Nanobody changes at the surface of a putative XRE family regulator

An aspartate in a loop just past the end of a helix marks this site on the target, a putative XRE family transcriptional regulator from Termititenax aidoneus. All structures and effects on binding here are computed rather than measured, and reflect how a structure prediction model rates the interface.

Target sequence: MSRSERVKEEFGLKYDAKDIGAYIHKLRIAQKMSQYQLARCSGIGESVLMHTEKGSREPRLNTLLKIIDGLDMLPAEFWAEFN

Starting nanobody: QVQLQESGGGLVQPGGSLRLSCAASGSSVSSYIMGWYRQDPGKGRELVALITRSGRTDYAGSVKGRFTISRDNAKNTVYLEMSSLKPEDTAVYYCNALRLFSPDDVLDFWGQGTQVTVSS

Co-folded model of the target and the binder:
Amino acid sequence: MSRSERVKEEFGLKYDAKDIGAYIHKLRIAQKMSQYQLARCSGIGESVLMHTEKGSREPRLNTLLKIIDGLDMLPAEFWAEFN
Amino acid sequence: QVQLQESGGGLVQPGGSLRLSCAASGSSVSSYIMGWYRQDPGKGRELVALITRSGRTDYAGSVKGRFTISRDNAKNTVYLEMSSLKPEDTAVYYCNALRLFSPDDVLDFWGQGTQVTVSS
Repeated sequence: MSRSERVKEEFGLKYDAKDIGAYIHKLRIAQKMSQYQLARCSGIGESVLMHTEKGSREPRLNTLLKIIDGLDMLPAEFWAEFN
Repeated sequence: QVQLQESGGGLVQPGGSLRLSCAASGSSVSSYIMGWYRQDPGKGRELVALITRSGRTDYAGSVKGRFTISRDNAKNTVYLEMSSLKPEDTAVYYCNALRLFSPDDVLDFWGQGTQVTVSS
């Protein structure tokens, strides 16, 4: 059982940081952006984006909002897949 | 659907200037991330400049300070103003309109391209 699966079971979560990070990664690839480009467009460090995409740390809310803006998405558009 | 038609390419001397235009029809350029890409013979296509729906711009490092992307919503047209042109800017330039809804729901439209040649 992965760490993600244990967190979801223990806390009754449908989604966690790893799911969000993987989704960000998929969106970035779909836009044909490098991590460097998305980090620059988001106004965050490249290491911060890398850790966020891996789900190795939980991003602060403002970091997540900056990434959504860097993807040129409204928050409503970003979250539409997480119903 | 959006159709994109580039114009304004041509032959120019090093140090010269050119203005590329991308006229859109079928939908508004303001609904997309609009971009200019270029492709050298024998190489992949690279991003040159983009302008987001909110108007934020970004540039490839090799063109920053020399190229300017802009958008005119009234004319439904996107421009690339190129100055201080160098031989390495020689390429086919493509206009792109991109709208992302999800990883599997992407609208991605391209023009036919316009040739820019920088040579003495």

Numbering runs sequentially along each chain, not by an antibody scheme, and every change is in the binder. At the start, the aspartate, target D72, touches binder I33 in CDR1 and T52 and R53 in CDR2. The third binding loop, CDR3, lies against target Y23, K26, L27, Q31 and E81, and forms salt bridges with target K32 and E77.

Round 1. D58I in CDR2 replaces an aspartate paired with target R40, while L98E and S102T in CDR3 alter residues touching target Q31 and E81, respectively. The variant scores below the starting design, and the model cannot place it reliably. Losing the salt bridge is a plausible cause, but the three effects cannot be separated.

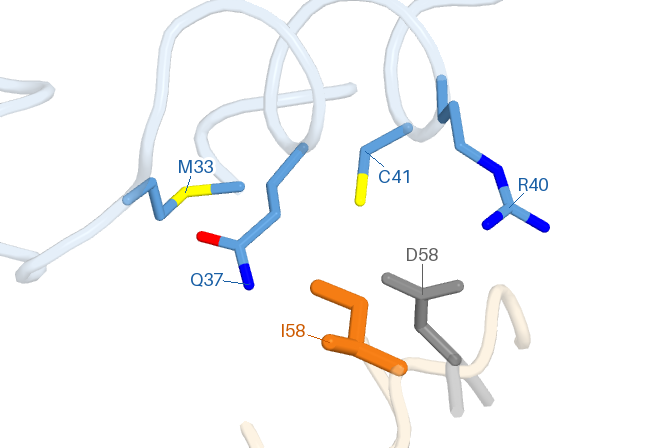
D58I near target Q37, R40 and C41, with the old side chain gray, the new one orange and target residues blue. The close-ups each come from a single predicted structure, whose polar contacts are dashed; only those that persist from model to model count as bonds in the text.

Round 2. T52S removes a methyl group from the threonine resting against target D72. Computed binding is essentially unchanged, and the starting design stays. Serine keeps the contact, so the methyl appears to contribute little.

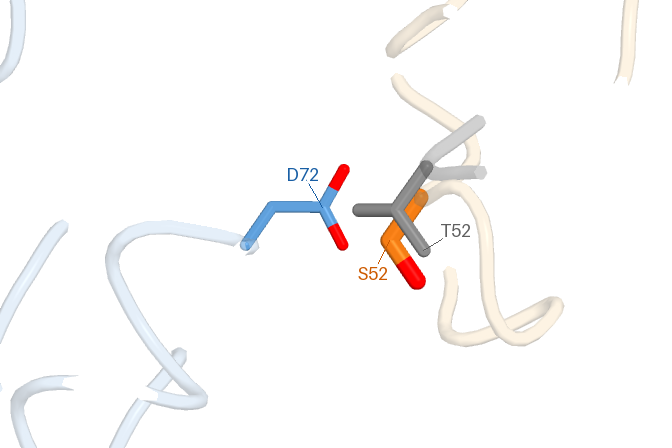
T52S beside target D72.

Round 3. R53K, L98T and P103F come together. Binder R53 hydrogen-bonds with target D72 and forms salt bridges to D72 and E77, L98 touches target Q31, and P103 sits against target Y23, K26 and L27. Computed binding goes down. No dependable pose emerges. Lysine keeps the charge but may not reproduce arginine's bonding geometry, and either CDR3 change could also be responsible.

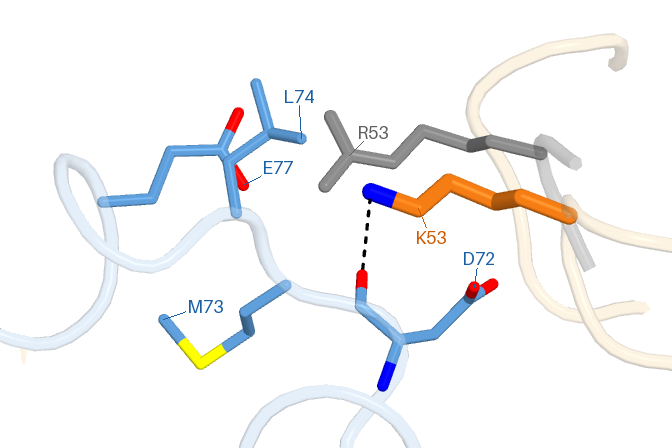
R53K with target D72, M73, L74 and E77.

Round 4. R53Q removes the charge facing target D72 and E77, and P103I replaces the proline lying on target Y23, K26 and L27. This pair scores below the starting design. Its placement is uncertain, but lost salt bridges or a loop no longer constrained by proline could account for the result.

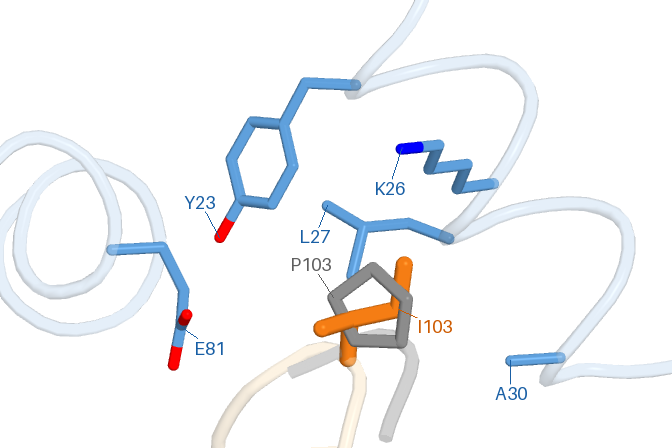
P103I among target Y23, K26, L27 and A30.

Round 5. I33Y puts an aromatic ring in CDR1, where isoleucine touches target D72. Computed binding goes up, making this the best design so far. The tyrosine reaches target Q31 as well as D72, and binder R56 settles against target D69. The broader contact probably helps in this setting.

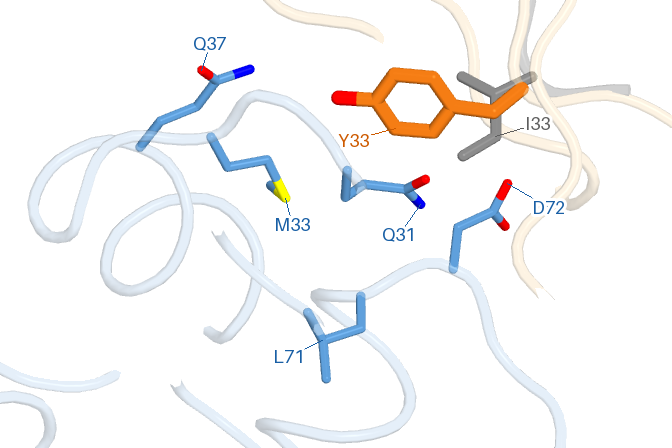
I33Y with target Q31, M33 and D72.

Round 6. P103R places a long, positive side chain where proline meets target Y23, K26 and L27. The variant scores far below the best design so far and has no trustworthy pose. A compact, rigid ring likely suits this largely nonpolar helix surface, whereas arginine may loosen the loop and repel target K26.

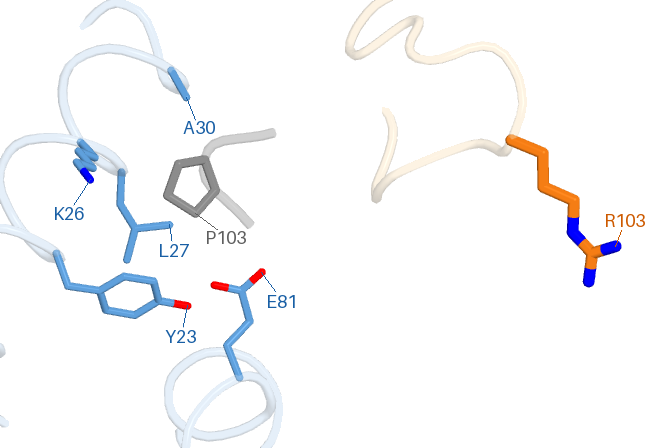
P103R overlaid on the earlier design's pose, near target Y23, K26 and L27.

Round 7. T52S trims the residue against target D72, and L98R replaces a leucine now touching target Q31 and K32. Computed binding goes up sharply, and both changes carry forward. Binder R98 keeps the leucine's contacts and adds a hydrogen bond to the backbone of target Q31, despite the nearby positive charge of K32. Binder S52 only grazes target D72, Y33 gains hydrogen bonds with target G70 and D72, and D58 now rests against target R40. Since T52S alone was neutral in round 2, the arginine is the likelier source of the gain.

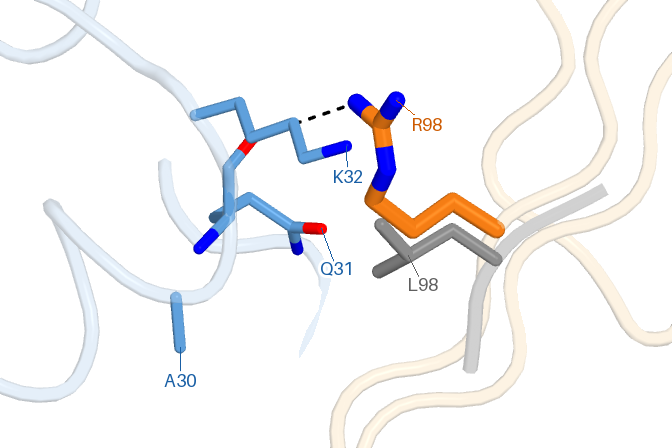
L98R beside target A30, Q31 and K32.

Round 8. D58S and Y59S alter neighbors in CDR2. Binder D58 pairs with target R40 and touches C41, while Y59 makes a backbone hydrogen bond to that same arginine. The result scores far below the best design so far, with no clear binding arrangement. Serine can still offer a backbone bond, so the missing negative charge is the more obvious suspect, though neither change is tested alone.

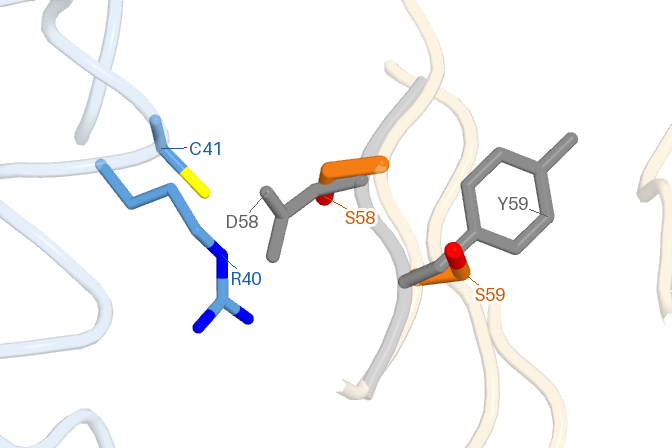
D58S and Y59S overlaid on the earlier design's pose, with target R40 and C41.

Round 9. L100I shifts the branch point of a side chain touching target L27, Q31 and M73, and S102Y enlarges the serine beside target E81. Computed binding goes down steeply. The complex is too uncertain to read, but the tyrosine may crowd the interface, or the isoleucine may fit poorly alongside it.

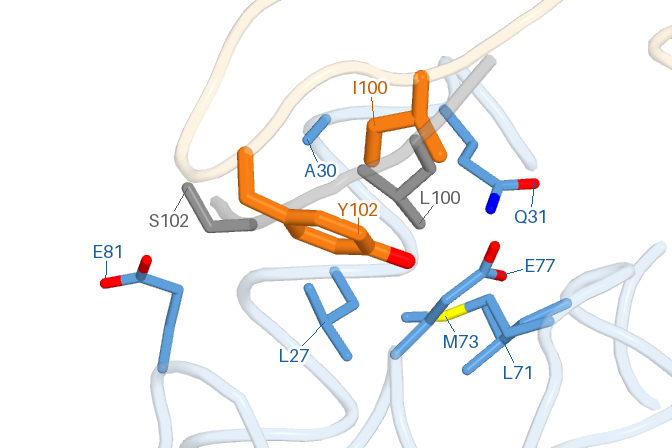
L100I and S102Y with target L27, Q31, M73 and E81.

Round 10. Y32F removes a hydroxyl from a CDR1 residue that skims target D72, and D58G deletes the side chain meeting target R40 and C41. The variant scores below the best design so far. Binder F32 remains marginal, G58 makes no lasting contact, and K64 now lies near the like charge of target R40. Leaving that arginine without its acidic partner probably explains the decline.

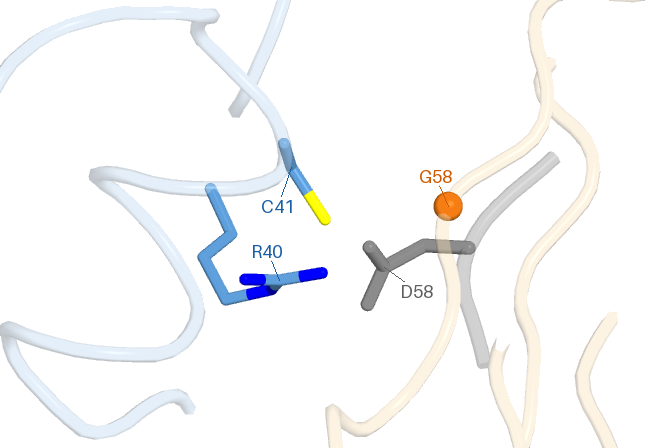
D58G beside target R40 and C41.

Round 11. R56K replaces a CDR2 arginine that pairs with target D69 and hydrogen-bonds to the backbones of C41 and D69. F101Y adds a hydroxyl to a CDR3 ring at the fringe of target M73, E77 and E81. Computed binding holds about level, and neither change is kept. Lysine retains the salt bridge and the bond to target C41, which may be enough even though other contacts lapse, including the bond from binder Y33 to target G70.

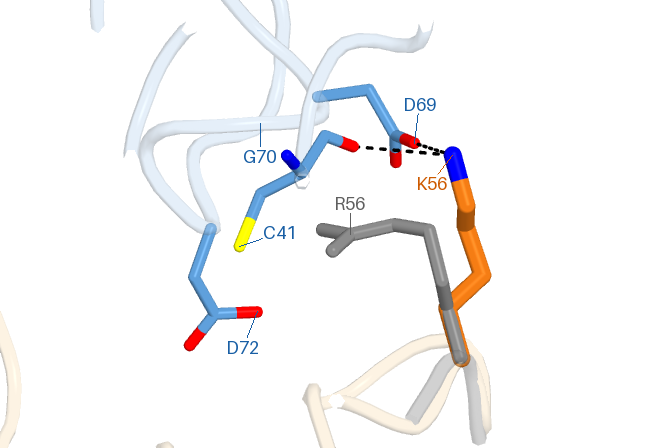
R56K with target C41, D69, G70 and D72.

Round 12. S52D introduces an acid where serine only brushes target D72. Computed binding goes down by a wide margin. The new aspartate presses against target D72 and lies near D69, while hydrogen bonds from binder Y33 to target G70 and from binder Y59 to target R40 disappear. Repulsion among the negative charges is the likely cause.

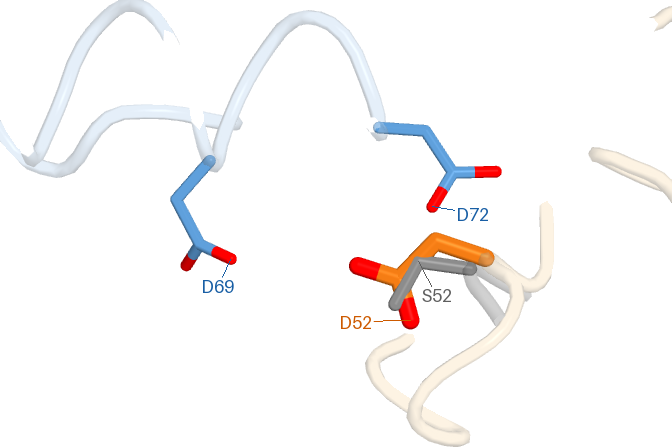
S52D near target D69 and D72.

Round 13. R98D reverses the charge of the residue that lies along target Q31 and K32 and bonds to the Q31 backbone. It scores far below the best design so far, and the model finds no convincing pose. Although aspartate could attract target K32, it is short and cannot donate the hydrogen bond, so reach and bonding seem to matter more here than opposite charge.

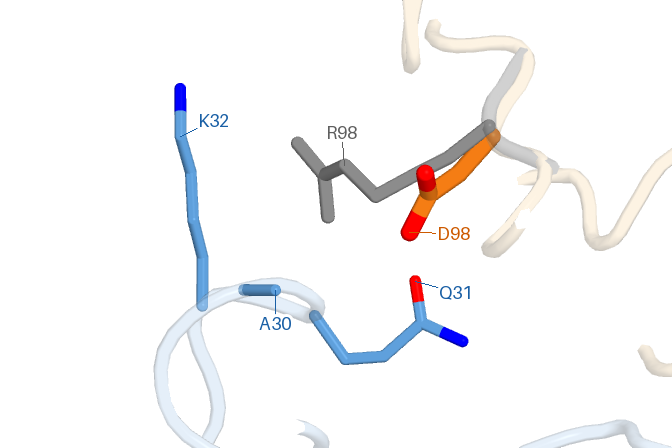
R98D overlaid on the earlier design's pose, with target A30, Q31 and K32.

Round 14. Y32M, Y33N and R99T span CDR1 and CDR3. Binder Y32 hardly meets target D72, Y33 engages target Q31, M33, G70 and D72, and R99 pairs with target E77. Together they send computed binding far down. Without a reliable pose, reduced packing at binder position 33 and the loss of the salt bridge both remain possible explanations.

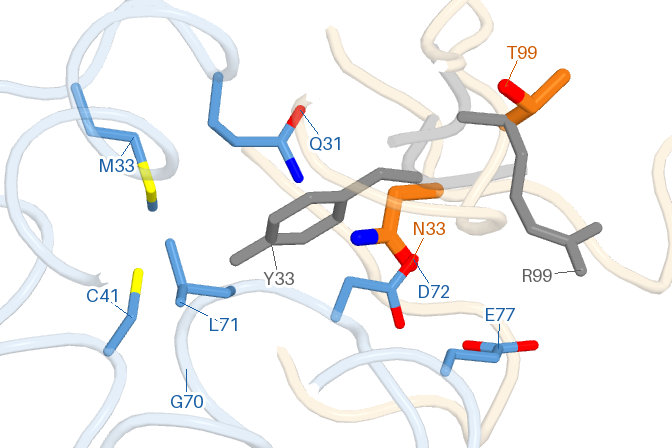
Y33N and R99T overlaid on the earlier design's pose, near target Q31, M33, D72 and E77.

Round 15. R53Q neutralizes the partner of target D72 and E77, D58I does the same for target R40, and S102A removes a hydroxyl beside target E81. The combination scores far below the best design so far. Its contacts cannot be assigned with confidence, but removing both sets of CDR2 salt bridges is probably costly.

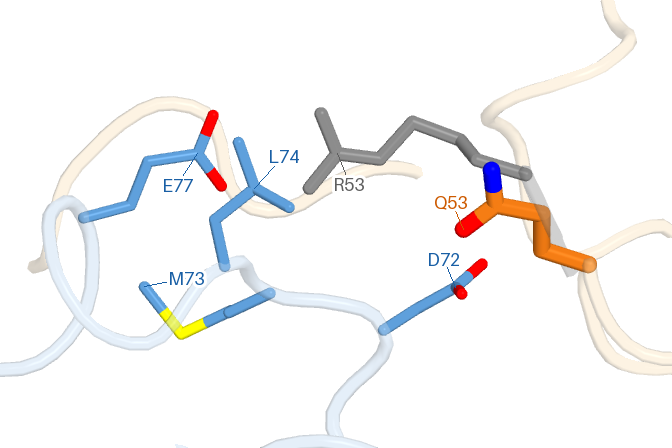
R53Q with target D72, M73, L74 and E77.

Round 16. S52L enlarges the serine just reaching target D72, R98L undoes the arginine bonded to target Q31, and P103A removes the ring against target Y23, K26 and L27. Computed binding goes down markedly. Binder L52 touches target C41 and D72, perhaps displacing binder Y33, which loses its hold on target G70 and D72. Binder L98 lacks the hydrogen bond, and A103 reaches only target K26. Any of these losses may outweigh a new bond from binder S102 to target E81.

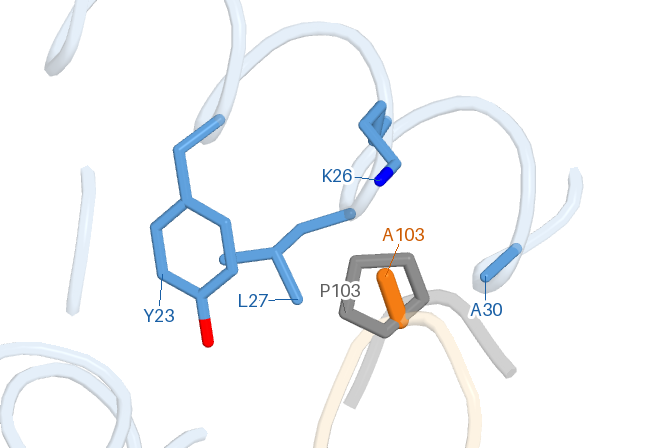
P103A beside target Y23, K26, L27 and A30.

Round 17. Y33L replaces the tyrosine contacting target Q31, M33, G70 and D72, S52A trims the serine at the edge of target D72, and L100I reshapes the residue on target L27, Q31 and M73. The variant scores above the best design so far, and all three changes are kept. Binder L33 holds only target D72, through packing and a backbone hydrogen bond, while A52 stays peripheral. Binder I100 adds target A30, which binder V106 releases, and binder L47 leaves target Q37. The contacts do not clearly explain the gain, though this tolerance of L100I points toward S102Y as the problem in round 9.

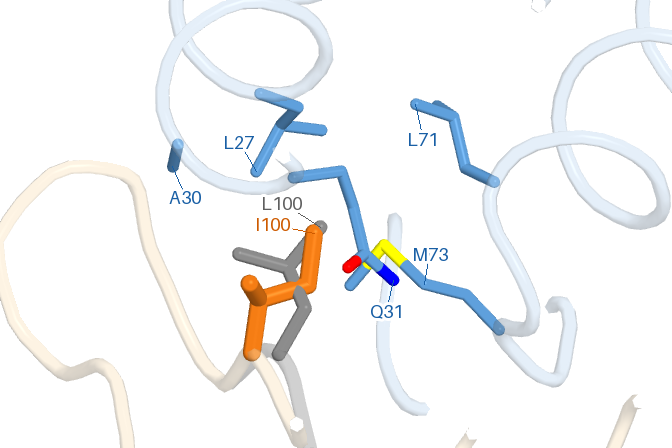
L100I among target L27, A30, Q31 and M73.

The round 17 design is the best overall. It carries I33L, T52A, L98R and L100I, scores far above the start, and has a confidently predicted interface.

Final nanobody: QVQLQESGGGLVQPGGSLRLSCAASGSSVSSYLMGWYRQDPGKGRELVALIARSGRTDYAGSVKGRFTISRDNAKNTVYLEMSSLKPEDTAVYYCNARRIFSPDDVLDFWGQGTQVTVSS

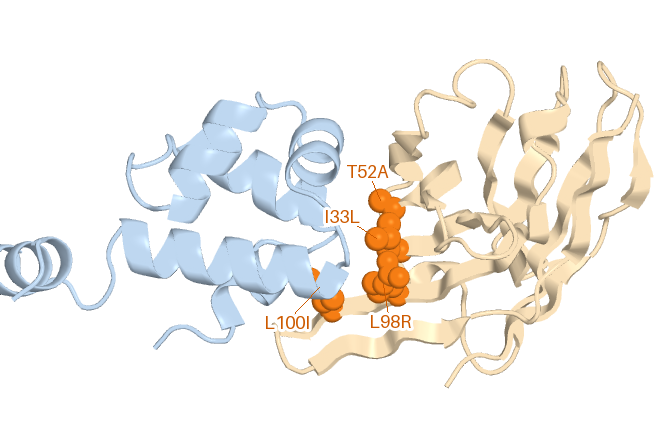
The whole final complex, with the target pale blue, the binder pale orange and side chains that differ from the start as orange spheres.

The predictions favor a binder that meets the target's acidic D69, D72 and E77 with positive side chains, here R53, R56 and R99, with lysine apparently tolerated at 56. Binder D58 and D108 supply the opposite pairing to target R40 and K32. Every variant altering binder 53, 58 or 99 scores lower, though always alongside other changes, and 108 is untested. Beside target D72, the favored designs have leucine or tyrosine at binder position 33 and a small, uncharged residue at 52.

Along the target helix from Y23 to Q31, the predictions favor arginine at binder position 98 to reach the backbone, a branched nonpolar residue at 100, and proline at 103, with a small serine at 102 facing target E81. They most clearly disfavor aspartate at binder 52 or 98 and arginine at 103. Less directly, they argue against bulk at 52 or 102 and against giving up the salt bridges.